Interviewer: What is the target?

Designer: A KTSC domain-containing protein from Aphanizomenonaceae, possibly just one domain of it.

Interviewer: Here is the target sequence: MQLIGYDADSQILQVEFQSGEVYQYFDVEAETWEDFHSADSIGEFSNQQIKGNYECDCIDNIYDEDY

And the starting binder, a 78-residue miniprotein: PSEEEYMRAVKRRLARFLVRMNAATLRLSKKEIRELAKKLERGEGMDVEVVFEGNRTIYNVRTVVKGRTVDPTLVEIP

Folding the sequences together gives this model.
Amino acid sequence: MQLIGYDADSQILQVEFQSGEVYQYFDVEAETWEDFHSADSIGEFSNQQIKGNYECDCIDNIYDEDY
Amino acid sequence: PSEEEYMRAVKRRLARFLVRMNAATLRLSKKEIRELAKKLERGEGMDVEVVFEGNRTIYNVRTVVKGRTVDPTLVEIP
Repeated sequence: MQLIGYDADSQILQVEFQSGEVYQYFDVEAETWEDFHSADSIGEFSNQQIKGNYECDCIDNIYDEDY
Repeated sequence: PSEEEYMRAVKRRLARFLVRMNAATLRLSKKEIRELAKKLERGEGMDVEVVFEGNRTIYNVRTVVKGRTVDPTLVEIP
């Protein structure tokens, strides 16, 4: 996991992995974002607190030029 | 590298990430996504503040798309 981002107005959390794969998580509270990016282990927090707790969408690999 | 060159490289690195966020946030059409991608890849249409905290880099970003602003906070993980 190399880049994470959050938009408070839309409550969308976006995560980019070193592979270039991108996931979007929806309805993520601002408090959860603050805990996430400040966590000692971003990957562990994601596995325990994000994955499976929010509706998500997997966006195509960065190799996809349709954007 | 100069400060200008640094910021240009930062914006180029962030461009595709931001296209995806803006597309979802603003529910952009395929055509709008392509136009936004070209703009952001050139480093246009975004303002970025870079903040260093420990071993993490924080980007406070403002993008303007069709008169709407999207101001995400991004964190780069080493």

Where do they meet?

Designer: The binder's first helix lies across the target's sheet, and its last strand pairs with the target strand from Gln2 to Tyr6. Target helices flank the site, around Trp33 to Ile42 and near Tyr67. All structures and binding outcomes here are computed by a model, not measured.

Interviewer: The first candidate is F17M/R56Y. Binder Phe17 covers target Leu3, Ile4, Gly5, Gln14 and Glu16, while Arg56 hydrogen-bonds to the target backbone at His37 and Ala39.

Designer: The pair is predicted to impair binding severely. Met17 covers less of the sheet, and Tyr56 keeps only the Ala39 bond. Either loss could be responsible.

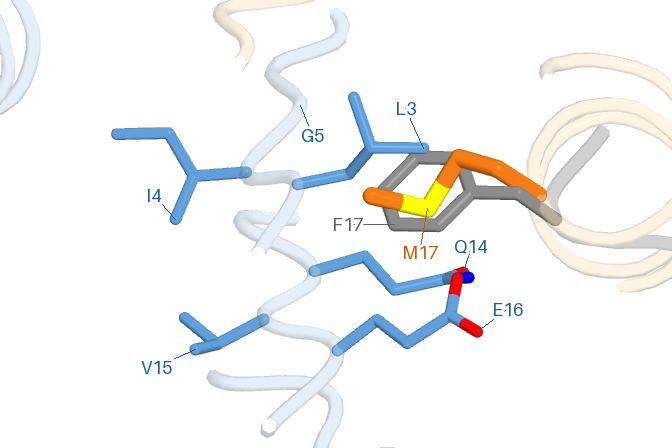
F17M beside target Leu3, Gln14 and Glu16, with the old side chain gray, the new one orange and target residues blue. In every panel, a dashed line is a polar contact in that particular model; the text goes by what most predictions agree on, which may be fewer bonds.

Interviewer: What about P72L/T73H? Binder Pro72 grazes target Tyr6 and Asp7; Thr73 pairs its backbone with Tyr6 and rests on target Trp33.

Designer: This is expected to reduce affinity. Leu72 reaches Asp7, but His73 loses both the pairing and the packing, which suggests a loosened strand.

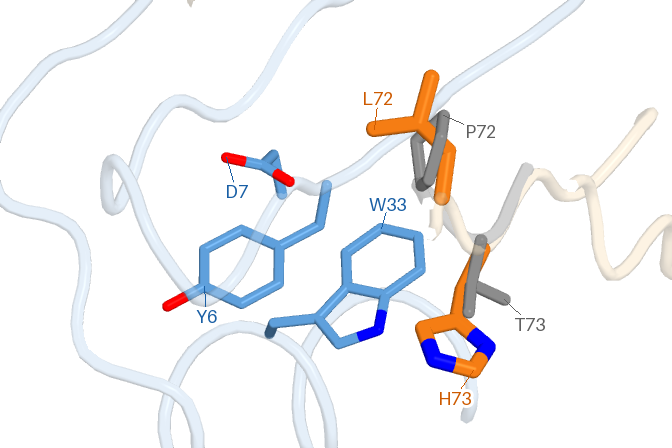
P72L/T73H near target Tyr6, Asp7 and Trp33.

Interviewer: And I77E? Binder Ile77 pairs with target Gln2 and packs against it and Ile42.

Designer: It is predicted to impair binding. Glu77 keeps the backbone bond but stops packing on Gln2. A negative charge probably sits poorly beside the nonpolar Ile42.

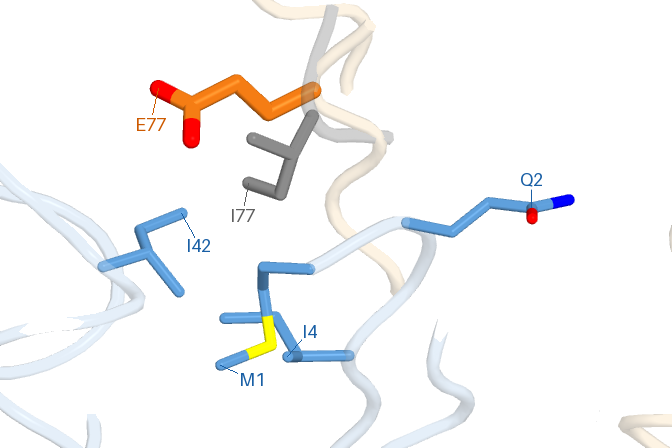
I77E with target Gln2, Ile4 and Ile42.

Interviewer: R56F/L74E changes binder Arg56, with its two bonds to the target backbone, and Leu74, which lies on target Leu3 and Gly5.

Designer: Together they are expected to reduce affinity sharply, and no reliable bound arrangement emerges. Phenylalanine's ring cannot make arginine's hydrogen bonds, and glutamate brings charge to a nonpolar patch; both may contribute.

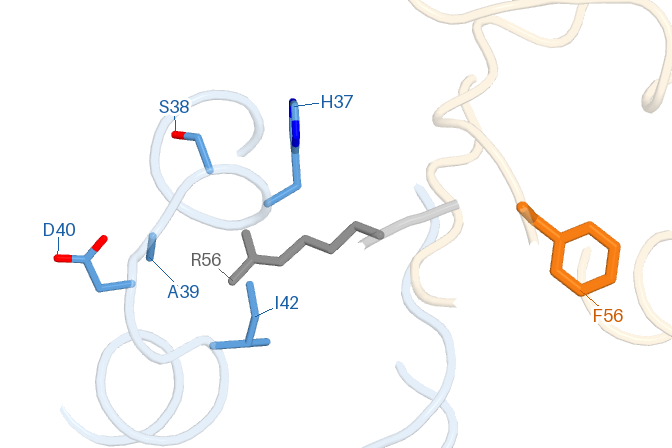
R56F laid onto the earlier pose, near target His37, Ala39 and Ile42.

Interviewer: Take A24F/V75Y. Binder Ala24 hardly reaches target Ile12 and Gln24. Val75 pairs with target Ile4 and touches it, Trp33 and His37.

Designer: This candidate is predicted to impair binding greatly. Yet Phe24 packs against target Ile12, Gln24 and Phe26, and Tyr75 adds a hydrogen bond to His37. Binder Leu74 loses target Leu3, hinting at crowding, but the contacts explain little.

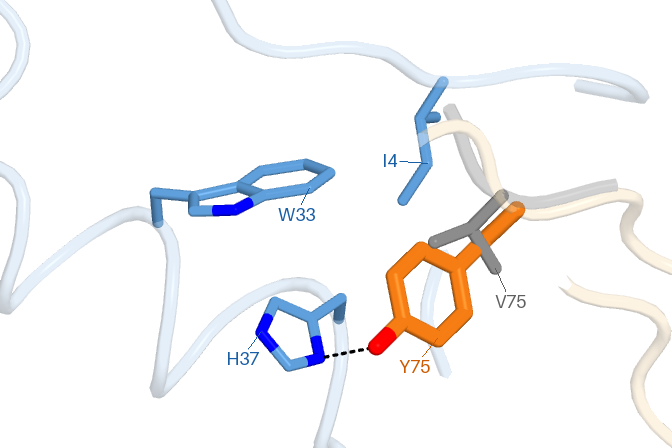
V75Y among target Ile4, Trp33 and His37.

Interviewer: What does L74K do alone, replacing the leucine on target Leu3 and Gly5?

Designer: It is expected to reduce affinity steeply. Lys74 now pairs with target Ile4 and reaches His37, Ala39 and Ile42, while binder Arg56 loses its original hydrogen bonds. The strand seems to slip out of register, perhaps to keep the charge off the nonpolar patch.

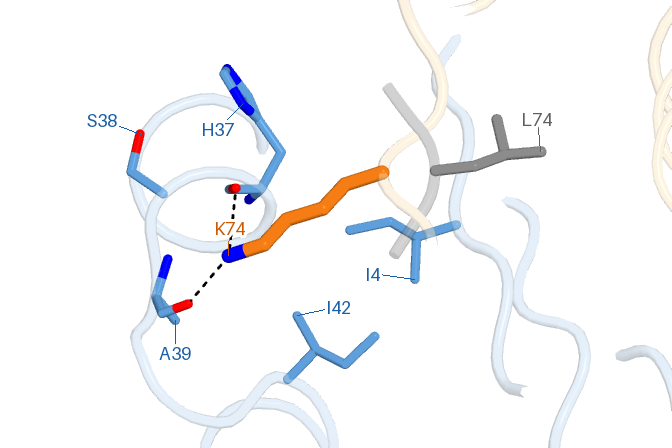
L74K, with the old binder laid onto the new pose, near target Ile4, His37 and Ile42.

Interviewer: Then F17M/V75L, altering the binder's ring on the target sheet and its valine against target Trp33 and His37?

Designer: The combination is predicted to impair binding heavily. Met17 loses target Gly5 and the backbone bond to Gln14, and Leu75 loses Trp33. Both methionine-17 candidates fare poorly, though neither isolates that change.

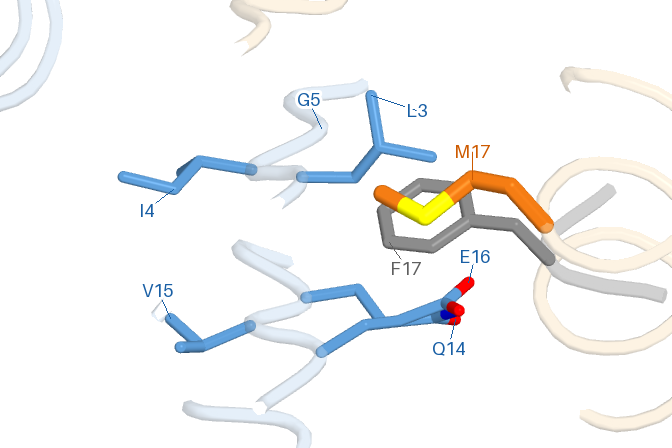
F17M over target Leu3, Ile4, Gln14 and Glu16.

Interviewer: How about I77F, at the binder isoleucine touching target Gln2 and Ile42?

Designer: Affinity is expected to stay about the same. Phe77 keeps the pairing and rests on target Ile4 and Ile42, while binder Val75 loses its Ile4 packing. The gains and losses may cancel.

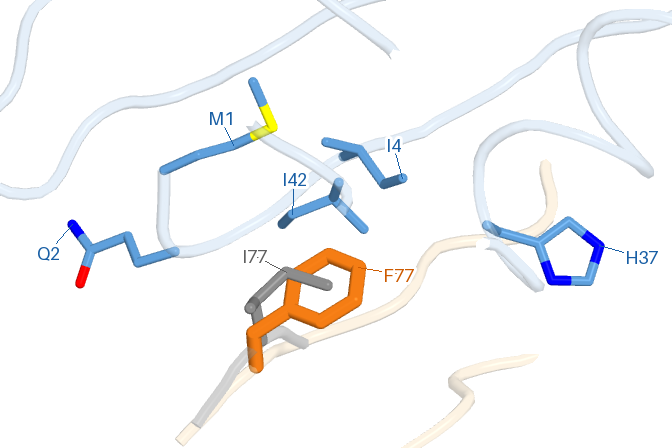
I77F near target Gln2, Ile4 and Ile42.

Interviewer: Next is R20L. Binder Arg20 lies against target Val22, Ile59 and Ile62, with a backbone hydrogen bond to Gln24.

Designer: This change is expected to enhance affinity, and it becomes the running best. Leu20 keeps Val22, Ile59 and the Gln24 bond, and binder Arg13 gains a salt bridge to target Glu16. Leucine likely suits this greasy patch, where arginine has no charged partner.

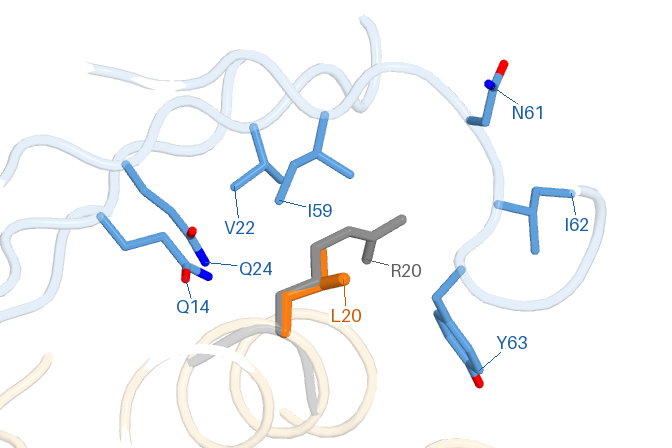
R20L against target Val22, Gln24 and Ile59.

Interviewer: On that design, F17Y/I77V changes the binder's phenylalanine on the sheet and its isoleucine by target Gln2 and Ile42.

Designer: Predicted binding is essentially unchanged. Tyr17 trades packing on target Ile4 and Gly5 for hydrogen bonds to the Gly5 and Gln14 backbone. Val77 stays paired and adds target Met1 and Ile4. Both seem to be fair substitutes.

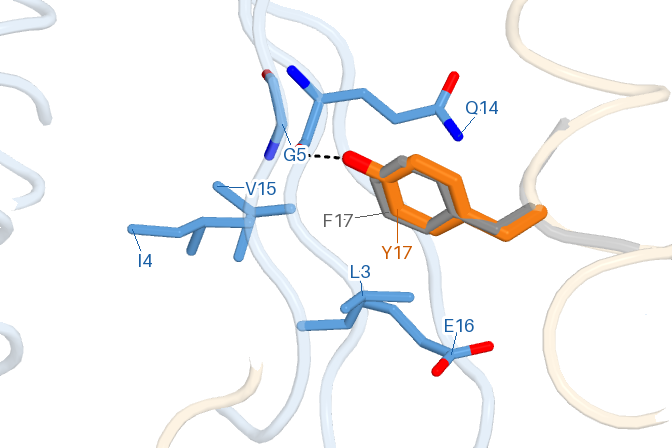
F17Y beside target Leu3, Gly5 and Gln14.

Interviewer: And D71K/I77H? Binder Asp71 only brushes target Asp7, and Ile77 still sits on target Gln2 and Ile42.

Designer: They are expected to leave affinity about level. Lys71 remains peripheral despite its reversed charge, and His77 keeps the pairing and Ile42. Position 77 appears to accept varied uncharged side chains.

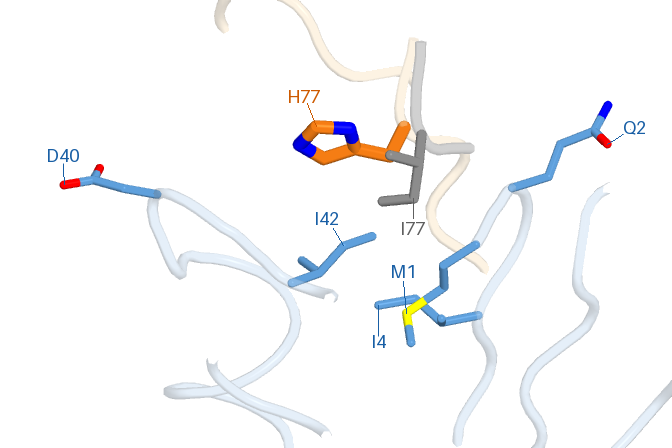
I77H near target Gln2 and Ile42.

Interviewer: Consider F17Y/V75A, at the binder's ring over target Gly5 and its valine touching target Ile4, Trp33 and His37.

Designer: Little change in binding is predicted. Tyr17 again bonds to the target backbone. Ala75 gives up Trp33 and His37 but stays paired with Ile4, so either that packing is dispensable or the tyrosine compensates.

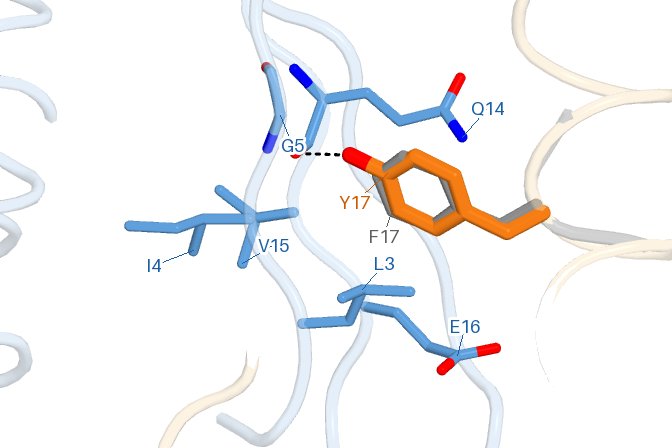
F17Y with target Gly5, Gln14 and Glu16.

Interviewer: What of E41R/D71N? Binder Glu41 scarcely meets target Tyr63, and Asp71 skims target Asp7.

Designer: The pair is predicted to improve binding and becomes the running best, keeping R20L. Arg41 packs on target Tyr67, as do binder Val19 and Ala37, and binder Arg16 forms a salt bridge with target Asp64. Asn71 stays peripheral. Shedding negative charge plausibly suits this acidic target, but neither change is isolated.

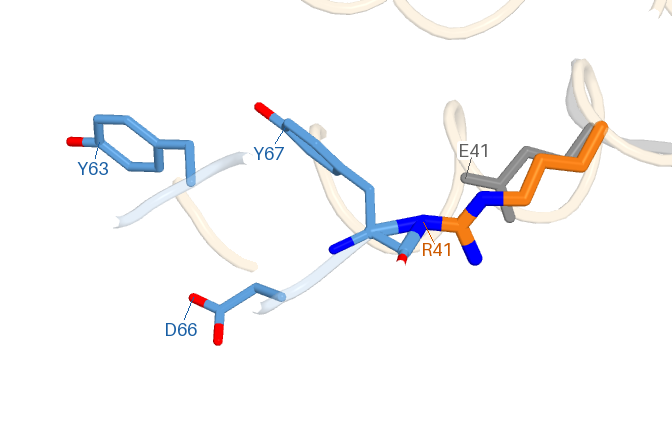
E41R near target Tyr63, Asp66 and Tyr67.

Interviewer: From there, L14M/V75A alters binder Leu14, on target Leu3, and Val75, on target Ile4, Trp33 and His37.

Designer: This is expected to reduce affinity. Met14 has no stable contact, and Ala75 retains only Ile4. The losses may add up, here without a tyrosine at 17.

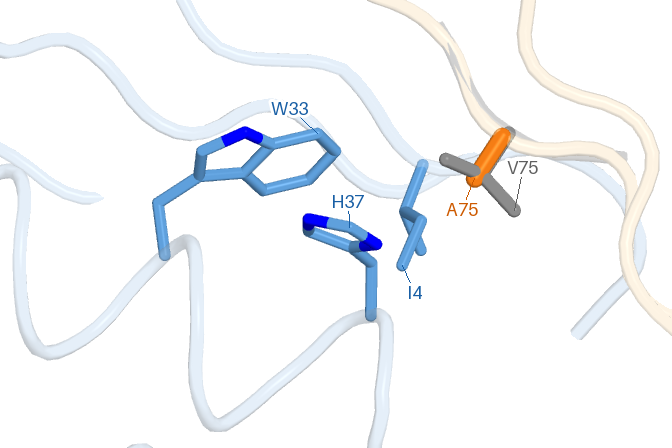
V75A with target Ile4, Trp33 and His37.

Interviewer: And R13H/I33L? Binder Arg13 forms the salt bridge to target Glu16, and Ile33 leans on target Tyr63.

Designer: The changes are predicted to impair binding. His13 loses the bridge, and Leu33 merely grazes target Tyr67. Either could matter, though the bridge also disappears with D71K/I77H at no evident cost.

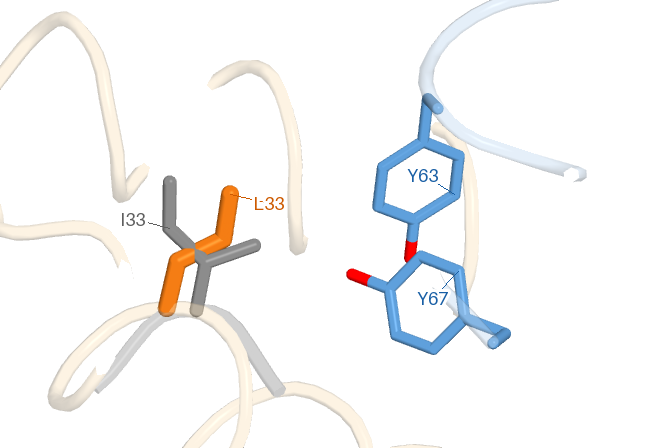
I33L near target Tyr63 and Tyr67.

Interviewer: N22L changes a binder asparagine with no lasting target contact.

Designer: Expected affinity holds about steady. Leu22 finds no partner either, so the added nonpolar surface apparently goes unused.

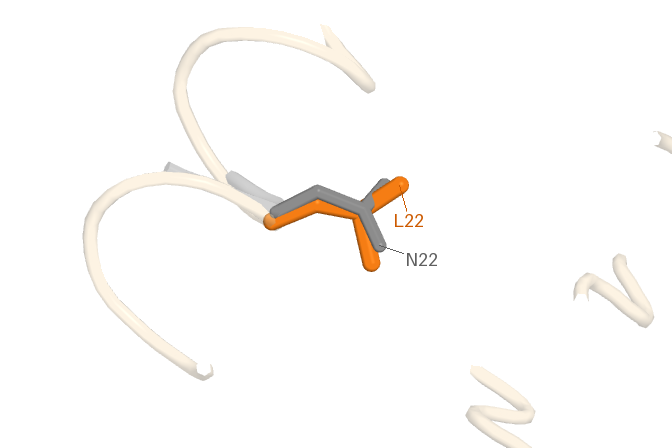
N22L, with no target residue close enough to be drawn.

Interviewer: What about L14N, at the binder leucine resting on target Leu3?

Designer: It is predicted to leave binding much as it is. Asn14 hardly touches Leu3, so that contact seems minor. This points tentatively to V75A in the L14M/V75A result, although methionine could behave differently.

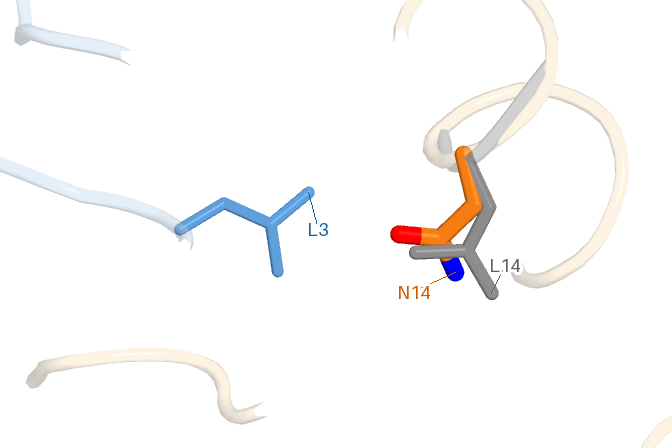
L14N beside target Leu3.

Interviewer: Take L20F/R41K. Binder Leu20 sits on target Val22 and Ile59, and Arg41 on target Tyr67.

Designer: No real shift in affinity is expected. Phe20 extends to target Ile62 and Tyr63, while Lys41 loses Tyr67. These may offset each other, or a nonpolar residue at 20 and a positive one at 41 may be enough.

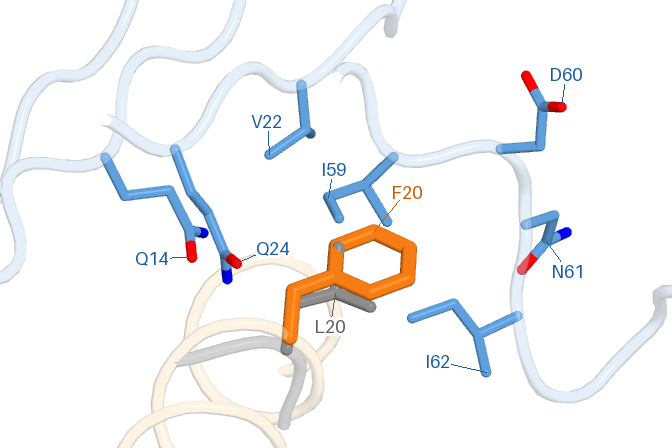
L20F among target Val22, Ile59 and Ile62.

Interviewer: And M21Q/L74M? Binder Met21 covers target Gly5, Tyr6 and Gln14, with a backbone bond to Gln14; Leu74 lies on target Leu3 and Gly5.

Designer: This candidate is predicted to impair binding. Gln21 keeps only its packing on Gln14, and binder Leu20 loses its bond to target Gln24. Met74 preserves the leucine's contacts, so the polar glutamine is the likelier cause, though that is unproven.

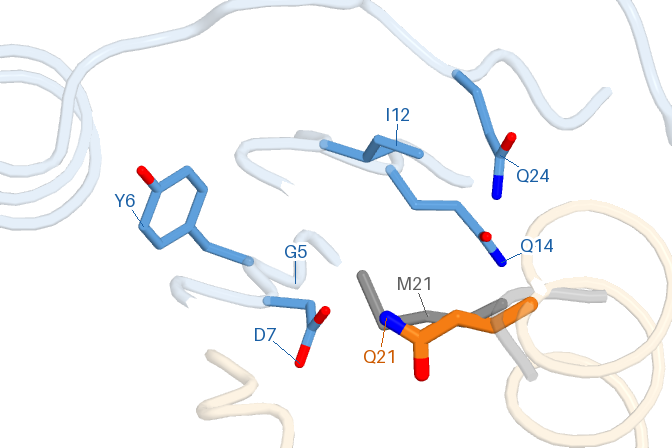
M21Q near target Gly5, Tyr6 and Gln14.

Interviewer: Which design comes out best overall?

Designer: The one carrying R20L/E41R/D71N, which has a confidently modelled interface and is expected to enhance affinity over the start. Its sequence is: PSEEEYMRAVKRRLARFLVLMNAATLRLSKKEIRELAKKLRRGEGMDVEVVFEGNRTIYNVRTVVKGRTVNPTLVEIP

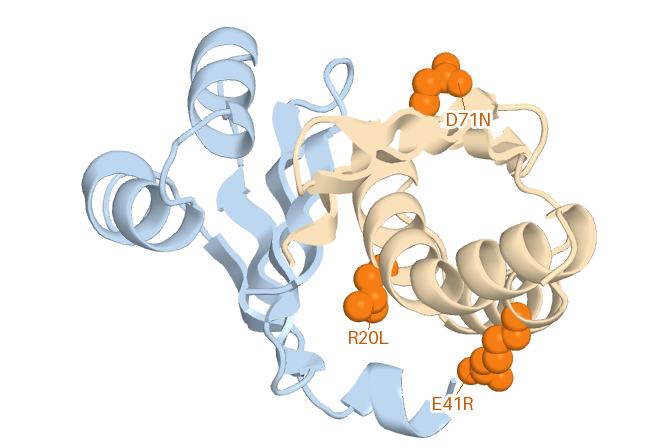
The final complex, with the target pale blue, the binder pale orange and the changed side chains as orange spheres.

Interviewer: So what does this target want from a binder?

Designer: The predictions favor a strand whose positions 73, 75 and 77 pair with target Tyr6, Ile4 and Gln2, with nonpolar Leu74 over target Leu3 and Gly5. Valine is the safest choice at 75, while 77 accepts several uncharged residues. On the binder's first helix, they favor an aromatic ring at 17, methionine at 21, and leucine or perhaps phenylalanine at 20, against target Val22 and Ile59. Around this core, they favor keeping Arg56 for the target backbone at His37 and Ala39, and positive residues at 13, 16 and 41 near target Glu16, Asp64 and Tyr67. The clearest things to avoid are lysine at 74 and glutamate at 77. Paired changes also caution against methionine at 17, aromatics at 56 and bulk at 75, even when that bulk adds contacts.